A binder for this site has to cover exposed hydrocarbon while living with the charges around it. The target, a polyketide-8 synthase acyl carrier protein from an Acidobacteriota bacterium, offers a mostly helical surface where leucine, isoleucine and methionine lie among glutamates and the occasional basic residue. Stripping water from the greasy side chains is favorable, while stripping it from their charged neighbors has a price.

The target sequence: MTLDEAQVAKIRTLIAEIIEVEEDQIGPQTRFEDLGADSLRAIEIMAQLEKTFGVSIHQDRLAEMTTLQGVCTVMQGSPPEEVKACGVTAS

The starting binder, a nanobody of 122 residues: QVQLQESGGGLVQAGDSLRLSCTTSGSPFSDLIIGWFRQAPGEEREFGASILTDRRIFYADSVKGRFTISRDNAKNTVYLQMNSLKAEDTAVYYCAARPLYRARRYPSGTYWGQGTQVTVSS

In silico complex, binder last:
Amino acid sequence: MTLDEAQVAKIRTLIAEIIEVEEDQIGPQTRFEDLGADSLRAIEIMAQLEKTFGVSIHQDRLAEMTTLQGVCTVMQGSPPEEVKACGVTAS
Amino acid sequence: QVQLQESGGGLVQAGDSLRLSCTTSGSPFSDLIIGWFRQAPGEEREFGASILTDRRIFYADSVKGRFTISRDNAKNTVYLQMNSLKAEDTAVYYCAARPLYRARRYPSGTYWGQGTQVTVSS
């Protein structure tokens, strides 16, 4: 899928809620494990993104989802099955 | 609040099998991602396996092929079948849960059980 600033912000908000940190603690290359995330929370992030954006994420991609940038890269490479529900895509 | 109770641990010989059970209460079972972690003495708690509400399953490489996770929604129970046990599998095994999709309000953090000891002797 293609991600715009609003969708990236929504992704950051969702991750912050799951990890239980403030959004401003999540920079593009901040590792979630350094913020206290465990593997169950990483799996939850994947599953919540699938539901929220209507995409399928292969479990092999979970290892790439350790930073906000990694999550965005995986989301951009996933089929855009439900992107229309989240509005217009950019780039 | 989610409450988790592990059972099924014990002392076994290398090569034996054990089945652990984790029973949940205090929250709709269908809303929970449930997993098993383990902690050997002096080590950090390590992810073992998890099962999602849509029955997708994730295993750590260290247990893949030997352990099987399953869920019985009617009994609010998740099982961990452990086969071909090795001395390195000796640990306290913890059941853990997190709500998927925020269907109910919960306290922050992951919900943990009390743990069950598994000891594998040579």
């Amino acid at each position: 899928m293609t991600l715009d600033e609003a969708q990236v912000a929504k992704i950051r908000t969702l991750i912050a809620e799951i990890i239980e940190v403030e959004e401003d603690q999540i920079g593009p290359q901040t590792r979630f494990e350094d913020l206290g995330a465990d593997s169950l929370r990483a799996i939850e992030i994947m599953a919540q993104l699938e539901k929220t954006f209507g995409v399928s994420i292969h479990q092999d991609r979970l290892a790439e989802m350790t930073t906000l940038q990694g999550v965005c890269t995986v989301m951009q490479g996933s089929p855009p099955e439900e992107v229309k529900a989240c509005g217009v895509t950019a780039s | 609040q989610v409450q988790l109770q592990e059972s099924g641990g014990g002392l076994v010989q290398a090569g034996d099998s054990l089945r652990l059970s984790c029973t949940t209460s205090g929250s709709p079972f269908s809303d929970l991602i449930i997993g098993w972690f383990r902690q050997a003495p002096g080590e950090e708690r390590e992810f073992g396996a998890s099962i999602l509400t849509d029955r997708r399953i994730f295993y750590a490489d260290s247990v893949k092929g030997r352990f099987t996770i399953s869920r019985d929604n009617a009994k609010n129970t998740v099982y961990l079948q452990m086969n071909s046990l090795k001395a390195e599998d000796t640990a306290v095994y913890y059941c853990a849960a997190r709500p998927l999709y925020r269907a109910r309000r919960y306290p922050s953090g992951t919900y943990w059980g009390q743990g069950t000891q598994v000891t594998v002797s040579s």

Numbering runs sequentially along each chain rather than by an antibody scheme. All structures and binding changes here come from a computational model of the interface, and none is measured. Every swap is in the binder, either in its framework or in its variable loops, CDR1 to CDR3. Each mutant is built on the baseline, the best design so far, and compared with it.

R98Y/L100P, in CDR3, is expected to weaken binding. The binder's R98 forms a salt bridge with target E44 and lies against target L40 and R41. Tyrosine keeps that packing and a hydrogen bond to the backbone of target I18, but cannot pair charges. Proline gives up leucine's contact with target A47, so either swap could be responsible.

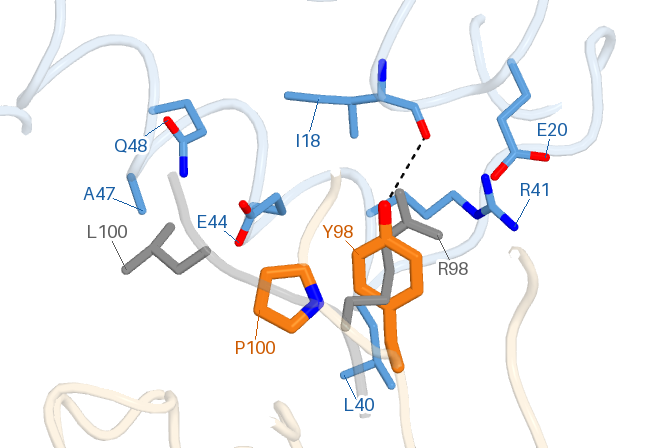
R98Y/L100P near target I18, L40, R41, E44 and A47, with old side chains gray, new ones orange and target residues blue. These views use one predicted model apiece and draw its polar contacts as dashes; the text counts only contacts that most of the models share.

The F58E/A96P change hurts predicted binding. In CDR2, F58 spreads its ring across target I43, M46, Q59 and L62, of which glutamate retains only I43 and L62. Putting a charge on this largely greasy patch is a plausible cost, and the new contact between CDR3's P96 and target L40 apparently does not repay it.

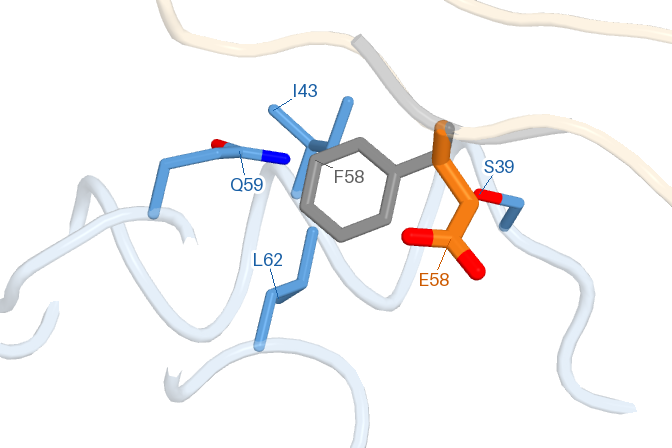
F58E near target I43, Q59 and L62, with the old binder laid onto the new pose.

Under R98I/G109R/T110S, modelled binding to the target is worse. Isoleucine still rests on target L40 and R41, but loses the salt bridge to E44 and the hydrogen bond to I18. Farther along CDR3, the backbone bond from position 109 to target E20 disappears. S110 gains a hydrogen bond to target R41, seemingly too little in exchange.

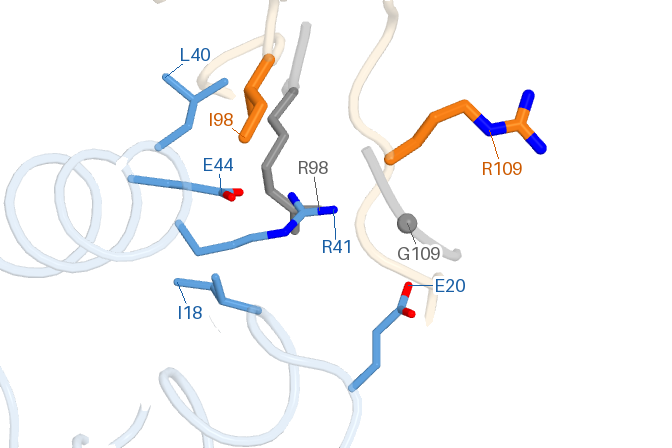
R98I and G109R with target I18, E20, L40, R41 and E44.

R56K/A96L/Y101S is expected to weaken binding severely. In the baseline, CDR2's R56 pairs with target E50, CDR3's Y101 leans on target K51, and A96 only grazes target L40. Lysine keeps the charge, leucine adds bulk and serine removes a ring, but the mutant cannot be placed reliably on the target, so the cause stays open.

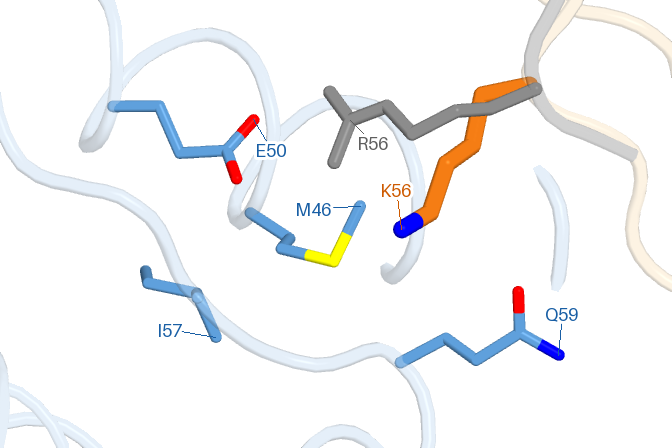
R56K near target M46, E50 and Q59, with the mutant laid onto the earlier design's pose.

The P99V/L100P change is roughly neutral for predicted binding. Position 99 in CDR3 goes from brushing target E44 to having no lasting contact, while position 100 trades target A47 for E44. The binder's I33 also lets go of target L40, and its G109 of target E20. Gains and losses appear to cancel, and the starting design remains the baseline.

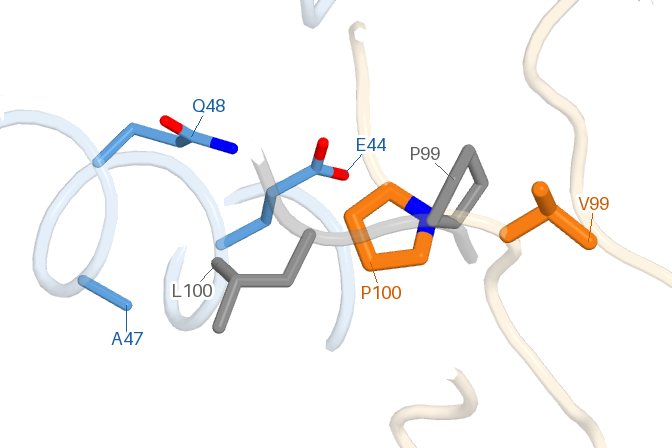
P99V/L100P with target E44, A47 and Q48.

With I33L/R98Y/G109D, computed binding is worse. These swaps alter CDR1's I33, which sits against target L40 and E44, remove the arginine paired with E44, and put an acid where the binder's backbone bonds to target E20. Repulsion from E20 is conceivable, but there is no trustworthy structure in which to check it.

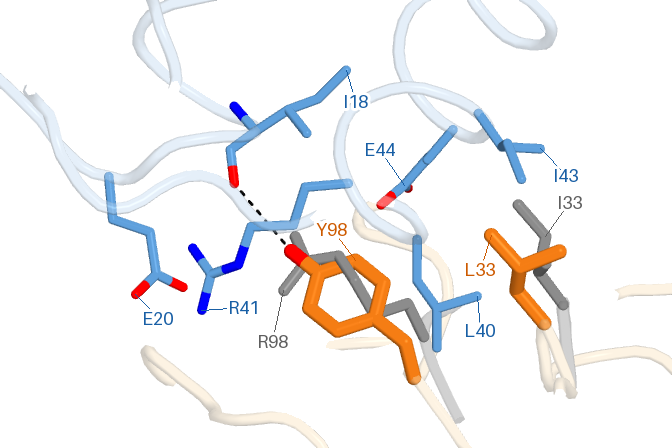
I33L and R98Y with target L40, R41, I43 and E44.

R98Y/Y101K is expected to reduce binding. In effect, a positive charge and an aromatic ring change places within CDR3, at positions that had met target E44 and K51. The new arrangement on the target is uncertain, though the result suggests that preserving the loop's net charge is not enough.

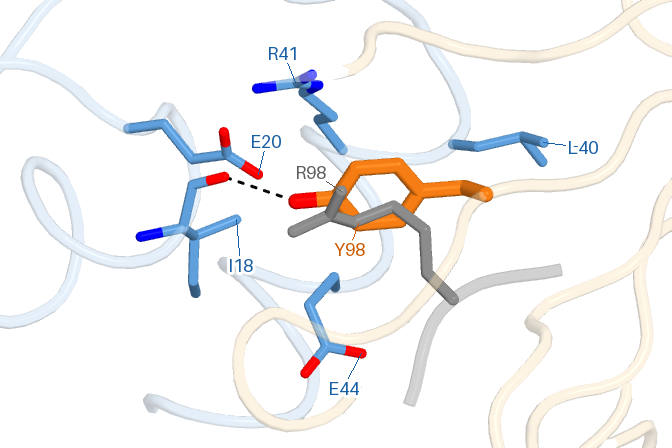
R98Y with target I18, L40, R41 and E44.

The S50Y/S108R change harms binding in the model. CDR2's S50 just reaches target L40 and I43, and CDR3's S108 just reaches target E20. Larger side chains might fill such gaps or crowd them. Crowding would fit the outcome, but the model settles on no dependable complex that could show it.

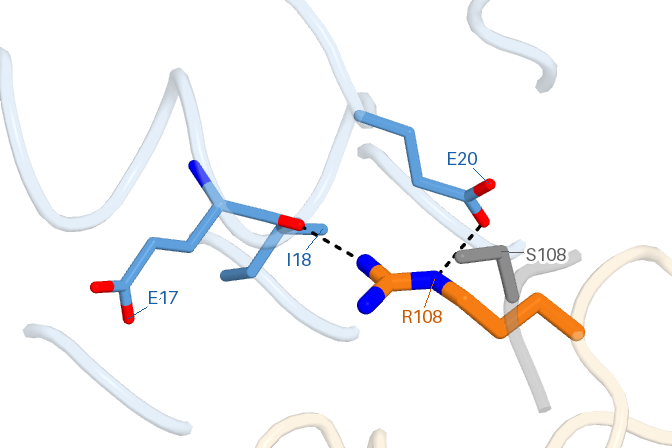
S108R with target E17, I18 and E20.

Under I57S/Y101V, predicted binding is better. The binder's I57 hardly met target Q59, whereas S57 hydrogen bonds to it through the backbone. V101 gives up tyrosine's contact with target K51 and only skims Q48, while the neighboring binder residue L100 gains a backbone hydrogen bond to that glutamine. Smaller side chains may let both loops settle closer, though neither swap is isolated. Both enter the baseline.

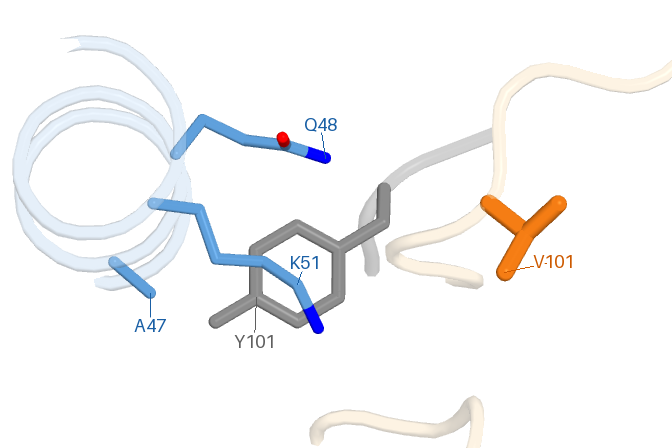
Y101V with target A47, Q48 and K51.

I33G/R98I is expected to weaken binding greatly. The binder's I33 now covers target L40, I43 and E44, and glycine leaves almost none of that contact. I98 still lies against target L40, R41 and E44, but without arginine's salt bridge or hydrogen bond. Losing packing and charge pairing in the same area probably explains the size of the drop.

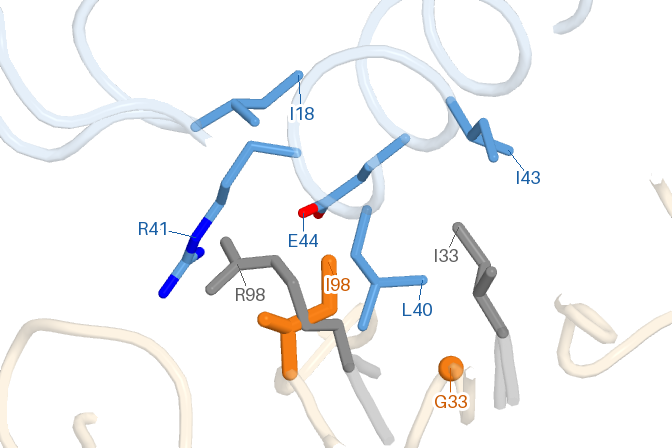
I33G/R98I with target I18, L40, R41, I43 and E44.

The P99I/L100P change helps predicted binding by a wide margin. I99 makes no lasting contact, and P100 keeps target E44 while releasing Q48. The gains appear next door, where the binder's V101 now nestles against target E17 and I18 and forms a backbone hydrogen bond to E44. Some contacts go, including the bond from binder R98 to target I18.

Proline restricts the backbone, so moving it along by one position may reshape CDR3. The similar P99V/L100P was neutral, however, so the benefit presumably depends on isoleucine at 99, on the swaps adopted since, or on both. P99I/L100P joins the baseline.

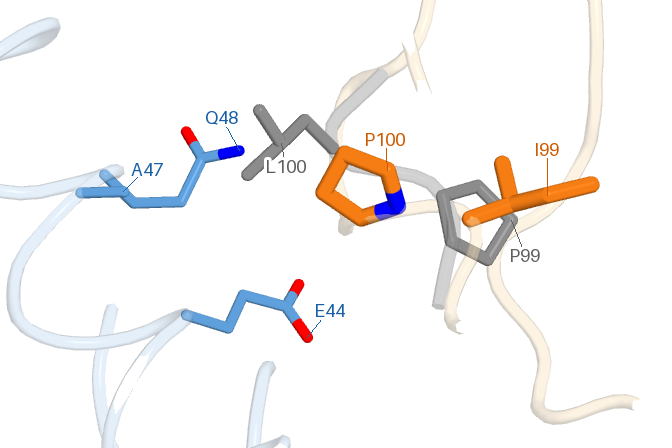
P99I/L100P with target E44, A47 and Q48.

Under I33V/S50T/F58Y, modelled binding is far worse. Each swap looks conservative: a carbon fewer beside target E44, an extra methyl near target L40 and I43, and a hydroxyl on the ring that covers target M46 and L62. A close fit might tolerate little of this, but with no reliable placement for the mutant, contacts cannot identify the culprit.

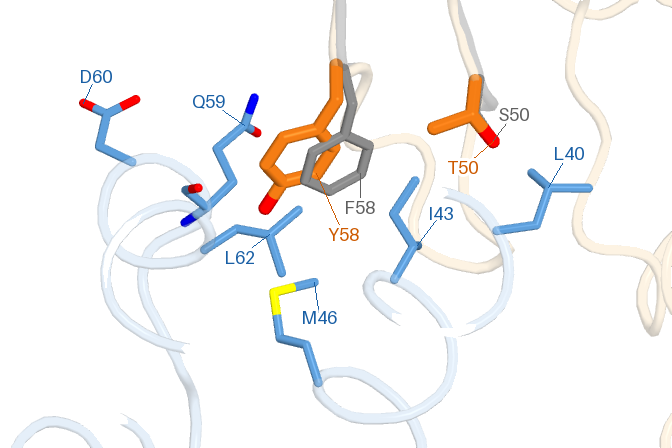
S50T and F58Y near target L40, I43, M46 and L62, with the mutant laid onto the earlier design's pose.

R56Y/R102V is expected to cut binding sharply. The binder's R56 forms a salt bridge with target E50, and its R102 forms another with target E17. Tyrosine merely rests against E50, valine scarcely reaches target L14 and Q48, and the nanobody shifts on the surface. The arginines may help hold its orientation, although their separate contributions are unknown.

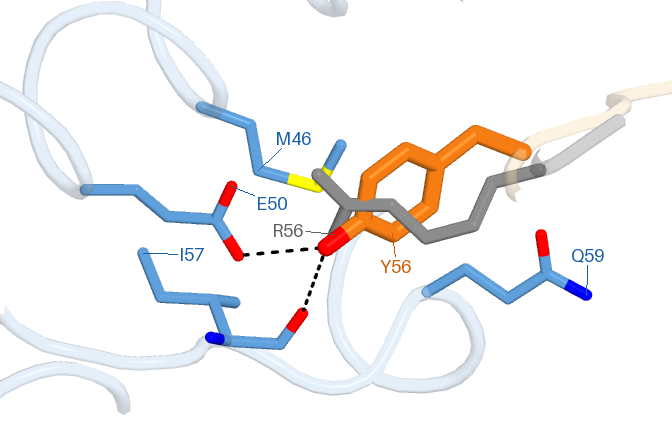
R56Y with target M46, E50, I57 and Q59.

The I34M/T53S/A103V change improves computed binding. None of the new residues, one in each CDR, touches the target consistently, so direct contacts do not explain the gain. Elsewhere, framework residue F47 regains target I43 and CDR2's L52 picks up target A47, hinting at an indirect adjustment of the fit. All three swaps are carried into the baseline.

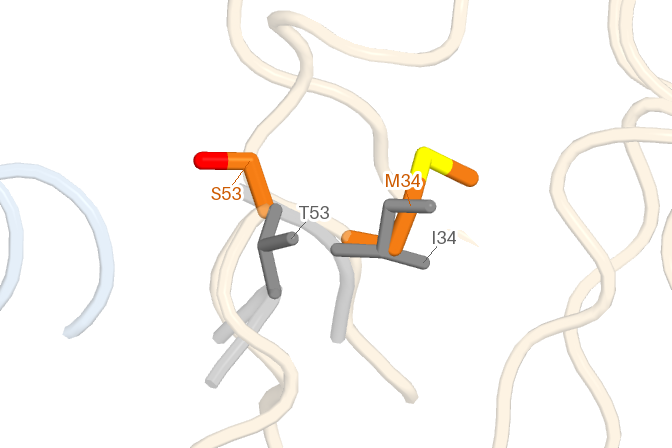
I34M and T53S, with no target residue close enough to be drawn.

With L52M/R102E, predicted binding is worse. Methionine keeps target I43 but loses A47. The charge reversal at binder position 102 ends its pairing with target E17, and the glutamate turns to target K51 instead, while binder V101 loses its hold on target Q48. A replacement salt bridge does not seem to make up for the disturbed contacts.

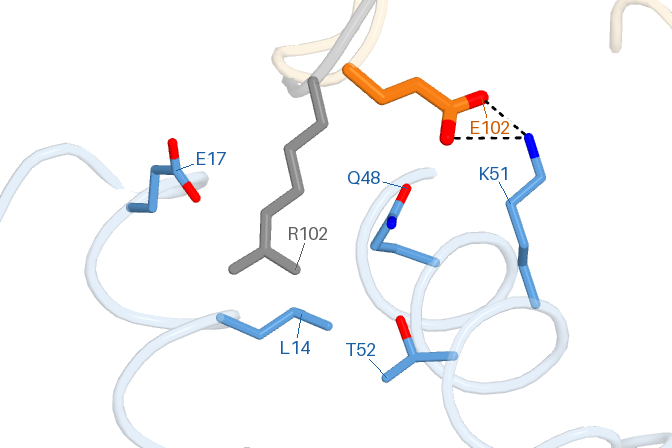
R102E with target L14, E17, Q48 and K51.

P28T/R98Y is expected to weaken binding substantially. Position 28 in CDR1 has no lasting target contact before or after, though losing a proline could alter the loop. Y98 hydrogen bonds to target E44 in place of the salt bridge, and CDR2 loses contacts with target A47, Q59 and L62. As in earlier mutants, a neutral residue at 98 looks like a poor substitute for arginine.

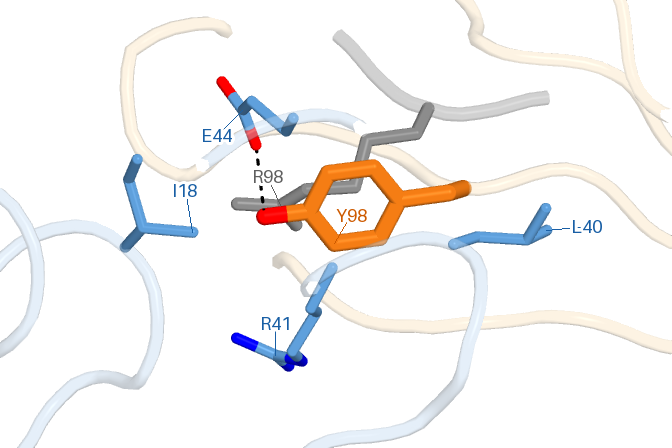
R98Y with target I18, L40, R41 and E44.

The best design overall is therefore I34M/T53S/I57S/P99I/L100P/Y101V/A103V. It is predicted to bind far better than the starting nanobody, and its interface is modelled with confidence.

Its sequence: QVQLQESGGGLVQAGDSLRLSCTTSGSPFSDLIMGWFRQAPGEEREFGASILSDRRSFYADSVKGRFTISRDNAKNTVYLQMNSLKAEDTAVYYCAARIPVRVRRYPSGTYWGQGTQVTVSS

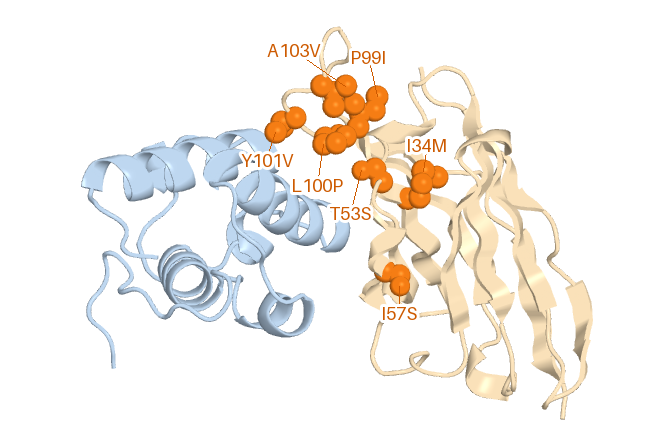
The whole final complex, with the target pale blue, the binder pale orange and side chains that differ from the start as orange spheres.

The predictions favor a hydrophobic center flanked by arginines. The binder's F37, F47, L52 and F58 cover the patch formed by target L40, I43, M46, A47 and L62, with binder I33 alongside against target E44. Around them, binder R56, R98 and R102 pair with target E50, E44 and E17, respectively. The case for R98 is the most consistent: every mutant that replaces it fares worse, even though it sits near the positive target R41. It is never swapped alone, however, so its importance remains an inference.

The model also favors loops whose backbones can reach the target's polar side chains. That goes with a small serine at binder position 57 beside target Q59, and with I99, P100 and a compact V101 in the stretch facing target E44 and Q48. The combinations to avoid are those that remove or reverse the arginines' charges, put polar groups at binder position 58, trim I33, or add bulk at S50.